An arginine projects from a helix of the target, a DUF7153 domain-containing protein from Arthropoda, offering both a positive charge and a long side chain to pack against. The site around it includes nonpolar side chains and an exposed strand edge.

Target sequence: MCNGAGYEEVASIIKPSLDDPIPNRTGYIISAFRVFPGEDREKLEKNWLTWTGARQVYASLPRHLGLRRLTFHKKLFPDGGITYVLMCECSALVQHVTEALVFVDHLRARCCGYTALYRPVDVF

Starting minibinder, 92 residues: GKKYTFEVSFKGKKYTITSNEDDLKAKYKPFKGVQKAIDKYVKAVKKAGKPTAKLDKAFEKAVDKYLEELPGEEQLKLFIEIEEIILKRLEQ

Co-folded model of the target and the binder:
Amino acid sequence: MCNGAGYEEVASIIKPSLDDPIPNRTGYIISAFRVFPGEDREKLEKNWLTWTGARQVYASLPRHLGLRRLTFHKKLFPDGGITYVLMCECSALVQHVTEALVFVDHLRARCCGYTALYRPVDVF
Amino acid sequence: GKKYTFEVSFKGKKYTITSNEDDLKAKYKPFKGVQKAIDKYVKAVKKAGKPTAKLDKAFEKAVDKYLEELPGEEQLKLFIEIEEIILKRLEQ
Repeated sequence: MCNGAGYEEVASIIKPSLDDPIPNRTGYIISAFRVFPGEDREKLEKNWLTWTGARQVYASLPRHLGLRRLTFHKKLFPDGGITYVLMCECSALVQHVTEALVFVDHLRARCCGYTALYRPVDVF
Repeated sequence: GKKYTFEVSFKGKKYTITSNEDDLKAKYKPFKGVQKAIDKYVKAVKKAGKPTAKLDKAFEKAVDKYLEELPGEEQLKLFIEIEEIILKRLEQ
């Protein structure tokens, strides 16, 4: 779960513009991973593409869903735990929700985190 | 070929990757092991008609040992180059 407050961006990949208009159908595939104290944070943050499912999103998300940006975030909690979040911005997700849910099921089977689809609350 | 510009960031530092068909091959640095993995994956995906979770996992296992030793920013750069090569070959 990503509440936005206190999350620090660790890494990002921004795909090139395709000269398409910016659609009002943007949605997000968001995966959250809770990590306990004692894990090697430097290694996890370096290798995020490997364990978050980001490679599968980049390589295999159907192109018509419009993957624009992958961002990887972290938040430290007072109990010493850390939550990592992978956020996948898709410009046409709302138009293809059923197909996106099928893809999320594949991610859930592959990754040990919690993955869900989100629509922006504030579409301006 | 068509030129692509990717923006990546890692721990506060930003990098721009500019690639086209010829540049992708020239930037392919961890050579024979990764090239072999790409060739095997593309062939198998074309035979299956689509990527599958099994093929993706086998590919990732084959290349992870080359990527995980790199600095984080170099992992991102090489990742993009590898994935763009695969995408181009699958379009052929």

All structures and binding outcomes here are computational predictions, not measurements.

That arginine, target R55, initially meets binder F59 and E60 on helix 3 and binder F79 and E83 on helix 4, while binder strand 1 pairs with the target's strand. Each design changes the parent, meaning the best binder so far. Residues belong to the binder unless marked as the target's.

## Design 1: E7K

E7, on strand 1, lies against target I14 and shares a backbone hydrogen bond with it. Predicted affinity is essentially unchanged, and the parent stays. K7 keeps the bond but not the packing, which suggests that the main chain matters more here than the charge.

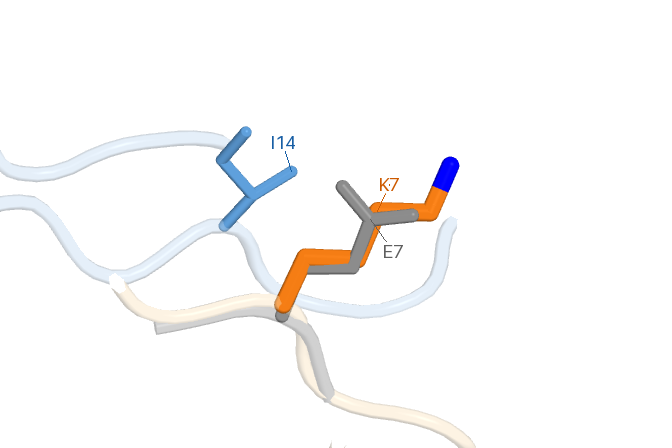
E7K beside target I14, with the old side chain gray, the new one orange and the target blue. The close-ups each come from a single predicted structure, whose polar contacts are dashed; the discussion ignores those that don't recur across predictions.

## Design 2: F10Y and P51K

F10, on strand 1, rests on target E45 and K46, and loop residue P51 grazes target S60. Predicted binding is stronger, and both changes carry forward. Y10 packs against target K46, while K51 hydrogen-bonds to the backbone of target A59. Each change adds a hydrogen-bond donor, and either could account for the gain.

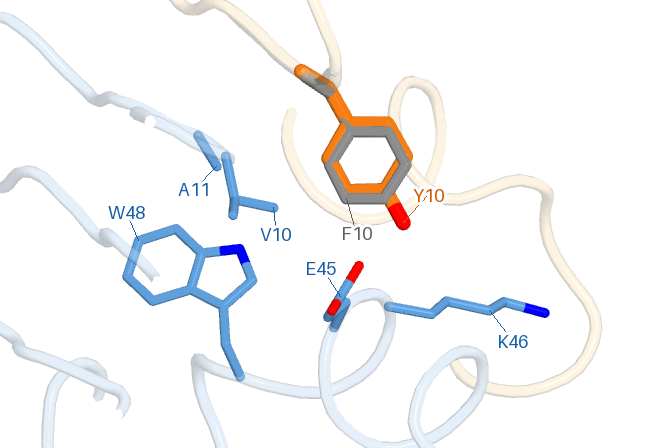
F10Y among target V10, A11, E45, K46 and W48.

## Design 3: A53E and Q75Y

A53, on helix 3, scarcely reaches target R110, and Q75, on helix 4, hydrogen-bonds to target N47. Predicted affinity rises, making this the parent. E53 lies against target R110 and Y75 against target K46 and N47, while D56 gains salt bridges to target R55 and R110. An acid plausibly suits these arginines, and a ring can cover a lysine's hydrocarbon stem, but the two contributions are not separated.

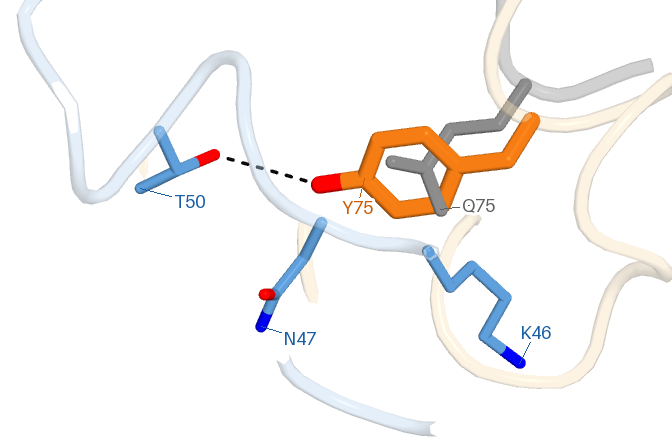
Q75Y beside target K46, N47 and T50.

## Design 4: Y10F

In this parent, Y10 packs against target E45 and K46 and hydrogen-bonds to the backbone of target E45. The modelled interaction gets weaker, so tyrosine stays. F10 keeps the packing and loses the bond. Only the hydroxyl is removed, which suggests that it also helps in design 2.

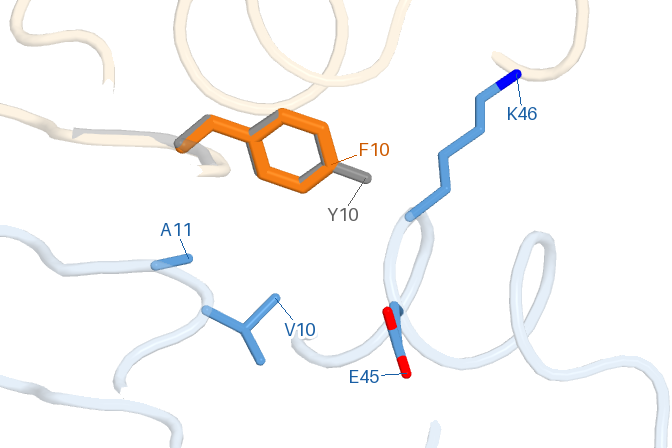
Y10F near target V10, A11, E45 and K46.

## Design 5: V8L

V8, on strand 1, sits against target I13. The predicted effect is positive, and L8 joins the parent. Leucine only brushes target S12 and I13, while packing on target P16 passes from F6 to T5. The larger side chain may adjust how the strand sits, but its own contacts do not explain the gain.

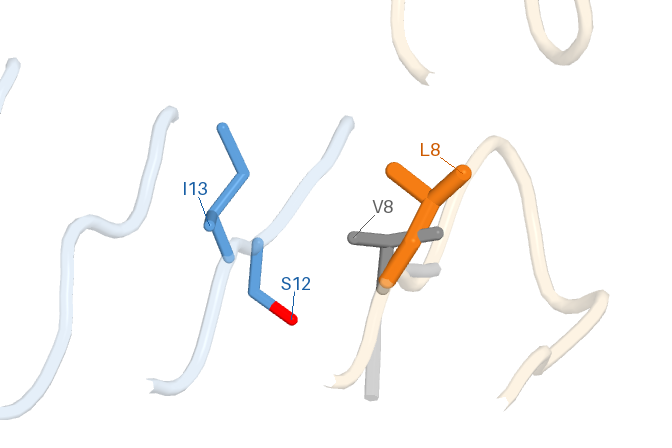
V8L next to target S12 and I13.

## Design 6: Y75E

The Y75 ring covers target K46 and N47. Predicted affinity falls sharply, and the change is dropped. E75 forms a salt bridge with target K46 but leaves target N47, and D56 loses both its salt bridges. A charge pair seems a poor substitute for the ring's broad surface.

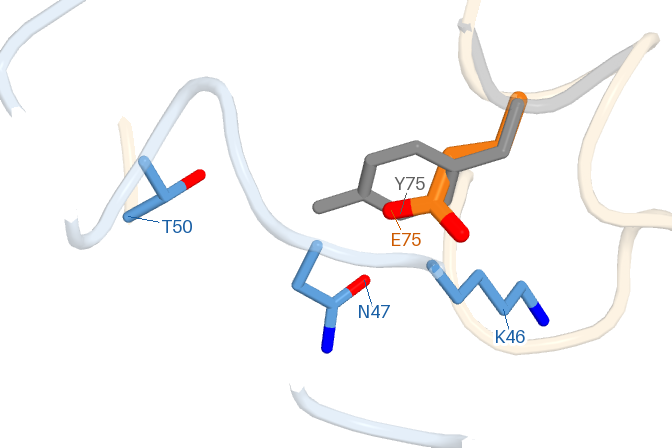
Y75E with target K46, N47 and T50.

## Design 7: E7W and L70F

E7 pairs with the backbone of target I14, and the backbone of loop residue L70 hydrogen-bonds to target K46. Predicted binding is weaker, so neither change is kept. Both bonds persist, and W7 adds packing against target I14. These contacts leave the loss unexplained, though either ring could fit its surroundings poorly.

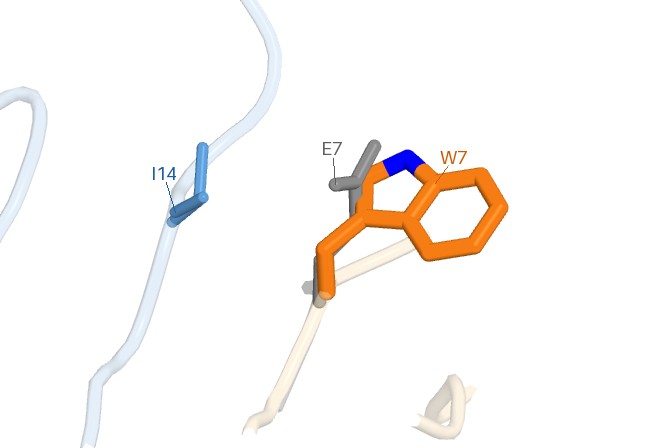
E7W alongside target I14.

## Design 8: Y10V and L70W

Y10 now only skims target V10, A11, E45 and K46, and L70 makes its backbone bond to target K46. The predicted effect is negative, and the parent stands. W70 keeps that bond, but binder V10 no longer reaches target E45 or K46. K11 loses its backbone bond to target V10 and its salt bridge to target E45, so one or both changes may loosen this end of the strand.

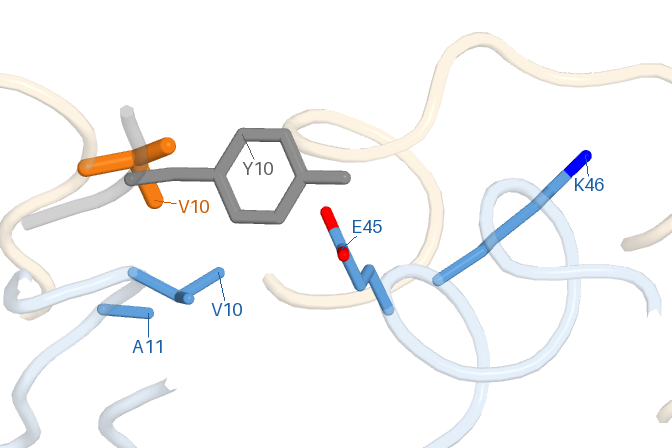
Y10V near target V10, A11, E45 and K46.

## Design 9: E7Y and E53S

E7 bonds to the backbone of target I14, and E53 leans on target R110. Predicted affinity falls, and both glutamates stay. Y7 keeps the bond and adds packing on target I14, whereas S53 hardly reaches target R110. Losing an acid beside that arginine is a plausible cause, although E7Y may contribute.

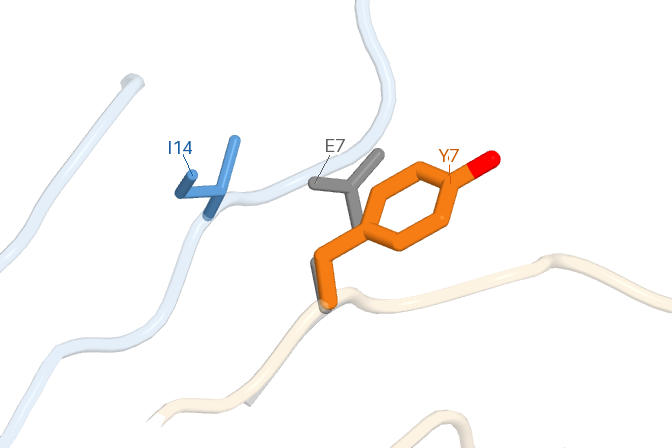
E7Y next to target I14.

## Design 10: E53Q and E60K

On helix 3, E53 contacts target R110, while E60 packs against target T50 and R55, forms a salt bridge with the latter and hydrogen-bonds to target Q56. The modelled interaction gets much weaker, and the pair is discarded. Q53 still touches target R110, but K60 retains only target T50. Removing two acids and adding a base probably spoils the charge match with the target's arginines.

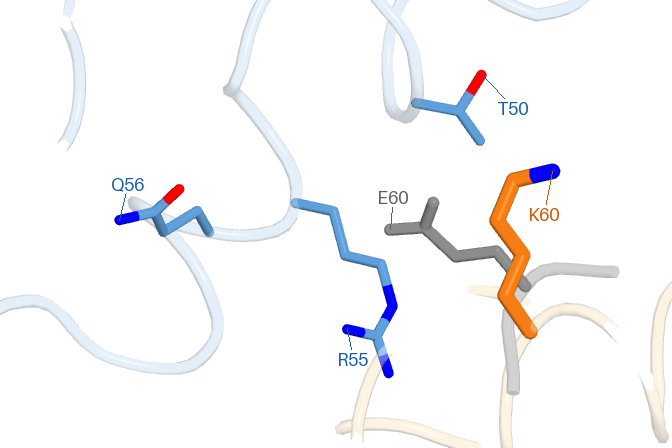
E60K facing target T50, R55 and Q56.

## Design 11: F79I

F79, on helix 4, nestles against target L49, T50 and R55. Predicted binding is about the same, and the parent keeps phenylalanine. I79 still reaches target L49 and R55, so a nonpolar side chain without a ring appears sufficient.

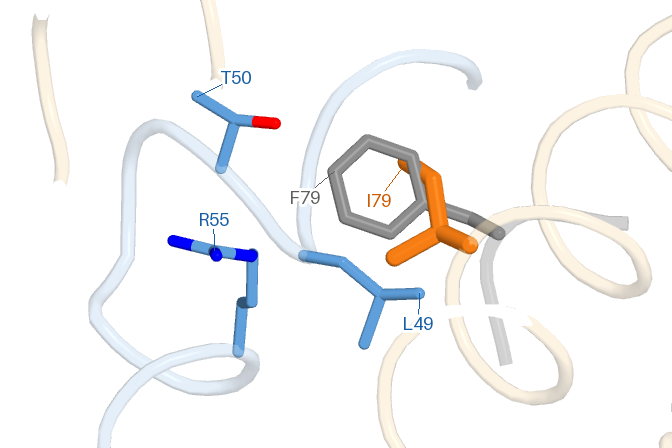
F79I against target L49, T50 and R55.

## Design 12: L70A

L70 engages target K46 through its backbone. Predicted binding is far weaker, so leucine remains. A70 makes the same hydrogen bond, and direct contact does not explain the drop. The leucine side chain may instead support the binder's loop between helices 3 and 4.

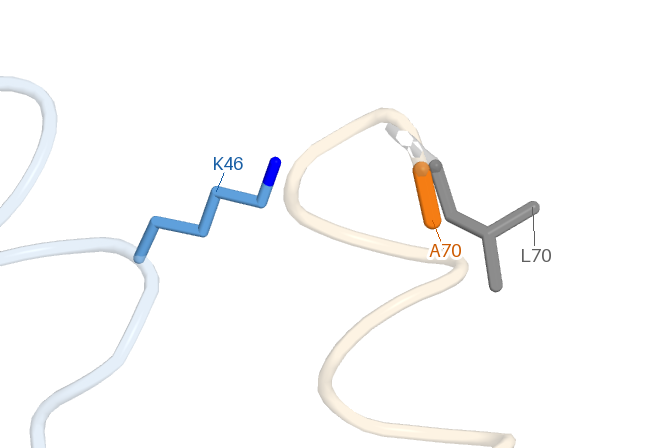
L70A near target K46.

## Design 13: L8A and E68K

L8 lightly touches target S12 and I13, and the backbone of E68, on helix 3, bonds to target K46. The modelled interaction gets weaker, and neither change carries forward. Both new residues keep those contacts. Lost bulk at position 8 or a positive charge near the target's lysine could be responsible.

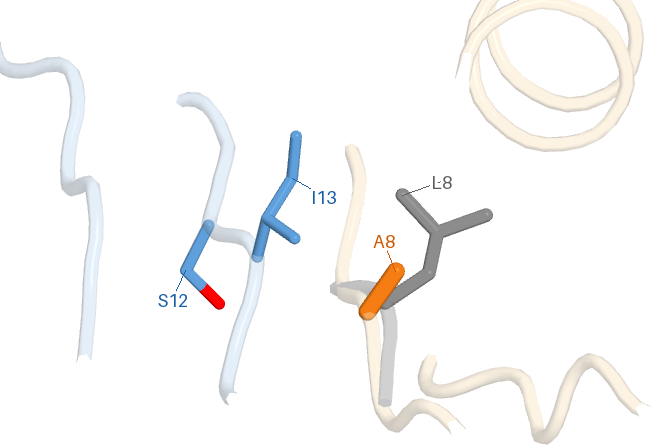
L8A beside target S12 and I13.

## Design 14: F6I and E91T

F6, on strand 1, grazes target I13, I14 and Y58, and E91, on helix 4, just reaches target R63. Predicted affinity falls, leaving the parent in place. I6 makes similarly faint contacts, now including target P16, while T91 has no lasting contact. The cost may come from a smaller nonpolar side chain or from lost attraction to the arginine.

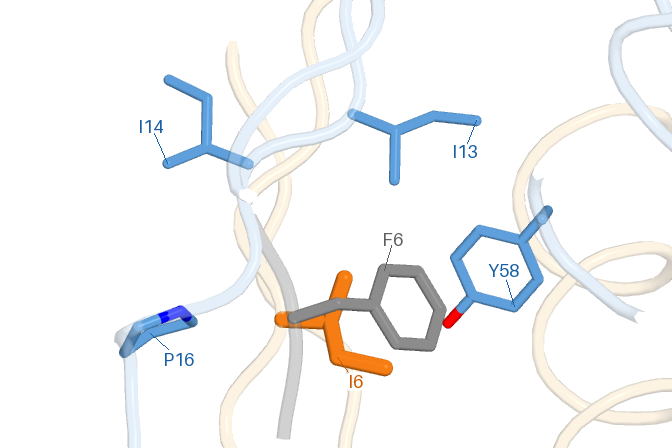
F6I among target I13, I14, P16 and Y58.

## Design 15: T5W and L67E

T5, on strand 1, rests on target P16, and L67, on helix 3, has marginal contact with target K46. The predicted effect is strongly negative, and both changes are dropped. W5 only skims target I14 and P16, E67 stays marginal, and D56 and E60 lose contacts. A charge in place of leucine might disturb helix 3, but the tryptophan's share is unknown.

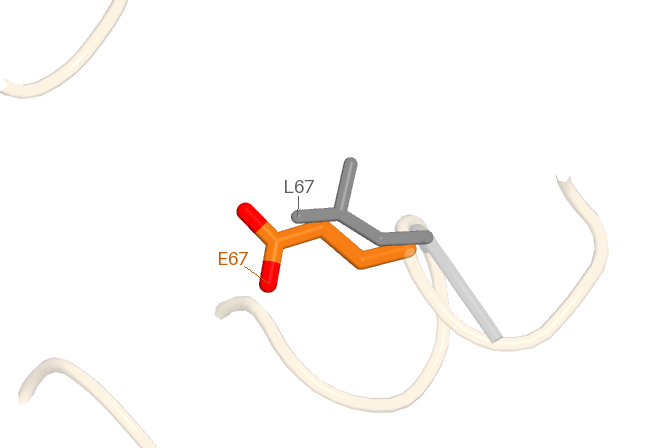
L67E, with no target residue close enough to be drawn.

## Design 16: T52W and E68D

Loop residue T52 brushes target R110, and E68 makes a backbone bond to target K46. Predicted affinity falls steeply, so the parent stays. W52 finds no steady partner on the target, while D68 keeps the bond. These contacts explain little; a bulky loop residue or aspartate's lower tendency to form helices could unsettle the binder.

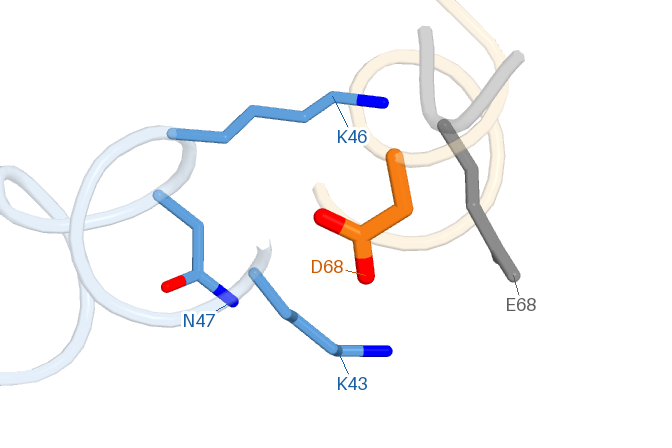
E68D near target K43, K46 and N47.

## Design 17: P71L

P71, in the loop before helix 4, makes only glancing contact with target K46. Predicted binding is much weaker, and proline is retained. The variant cannot be placed reliably on the target, so its contacts are unknown. Proline's rigid backbone may be what holds this loop in shape.

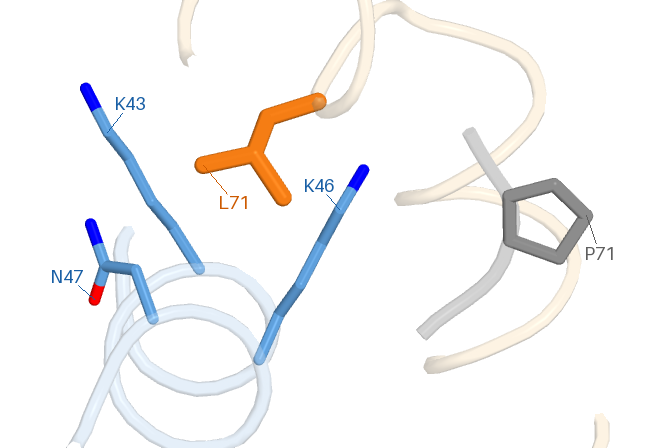
P71L laid onto the parent's pose, near target K43, K46 and N47.

## Design 18: Y75H and E91N

Y75 lies across target K46 and N47, and E91 is at the fringe of target R63. The predicted effect is negative, and the parent is unchanged. H75 packs only against target N47, and N91 remains peripheral. The smaller ring may cover too little of the target, though the lost acid could also matter.

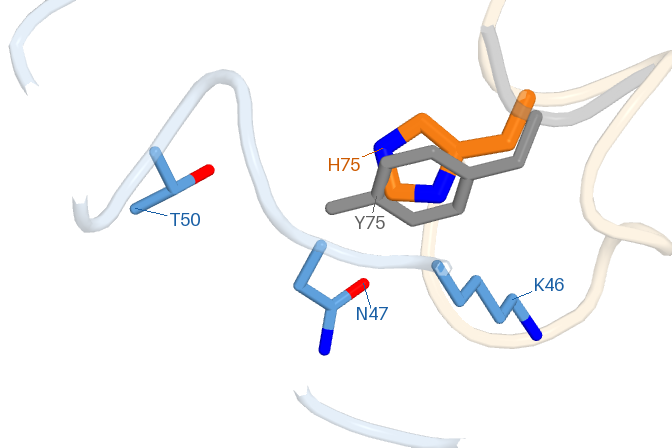
Y75H beside target K46, N47 and T50.

## Design 19: Y10R and F79H

Y10 lightly contacts target V10, A11, E45 and K46, and F79 packs against target L49, T50 and R55. The modelled interaction gets far weaker, and both changes are rejected. No dependable binding geometry emerges. Arginine might be repelled by target K46, and histidine may be too polar for a spot that accepts phenylalanine or isoleucine.

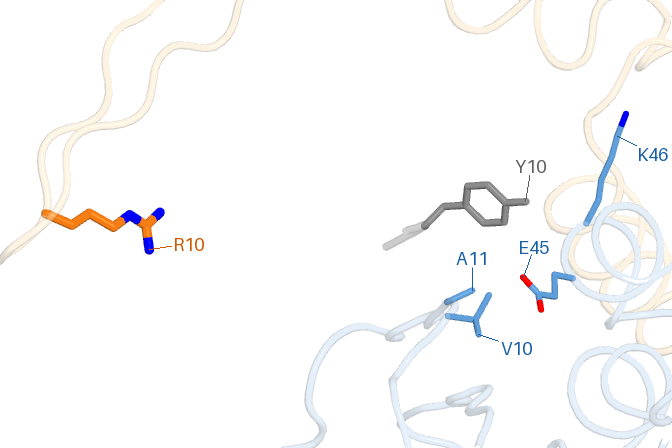
Y10R laid onto the parent's pose, near target V10, A11, E45 and K46.

## The best design

Design 5 is the best overall, carrying V8L, F10Y, P51K, A53E and Q75Y. Its predicted binding is far stronger than that of the starting binder, and its interface is modelled with confidence.

Final sequence: GKKYTFELSYKGKKYTITSNEDDLKAKYKPFKGVQKAIDKYVKAVKKAGKKTEKLDKAFEKAVDKYLEELPGEEYLKLFIEIEEIILKRLEQ

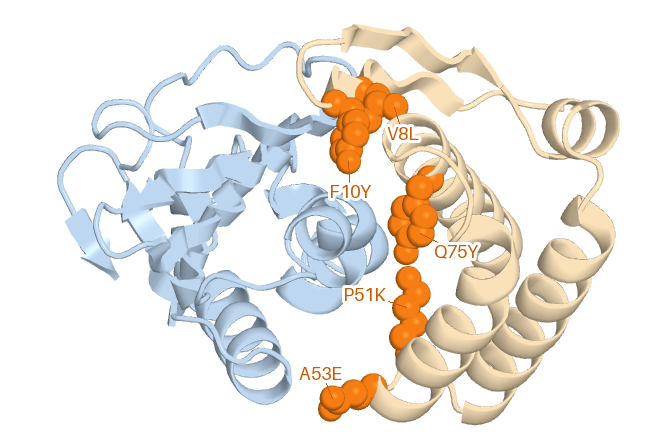
The final complex, with the target pale blue, the binder pale orange and the side chains that differ from the start as orange spheres.

## What the target wants

The predictions favor a binder strand whose positions 7, 9 and 11 pair through the backbone with target I14, S12 and V10, with leucine at 8 and tyrosine at 10. Facing target R55 and R110, they favor acids at binder positions 53, 56, 60 and 83. Nonpolar L76, F79 and I80 cover the patch around target I13 and L49, with isoleucine also tolerated at 79, and tyrosine is preferred at 75, over target K46 and N47.

The predictions disfavor trading that ring for an acid, shrinking L70 to alanine or replacing P71 with leucine, even though those two loop side chains make little contact with the target. With less certainty, because the changes come in pairs, they also argue against positive charge at 10, 60 or 68, polar residues at 67 or 79, and bulky aromatics at 52 or 70.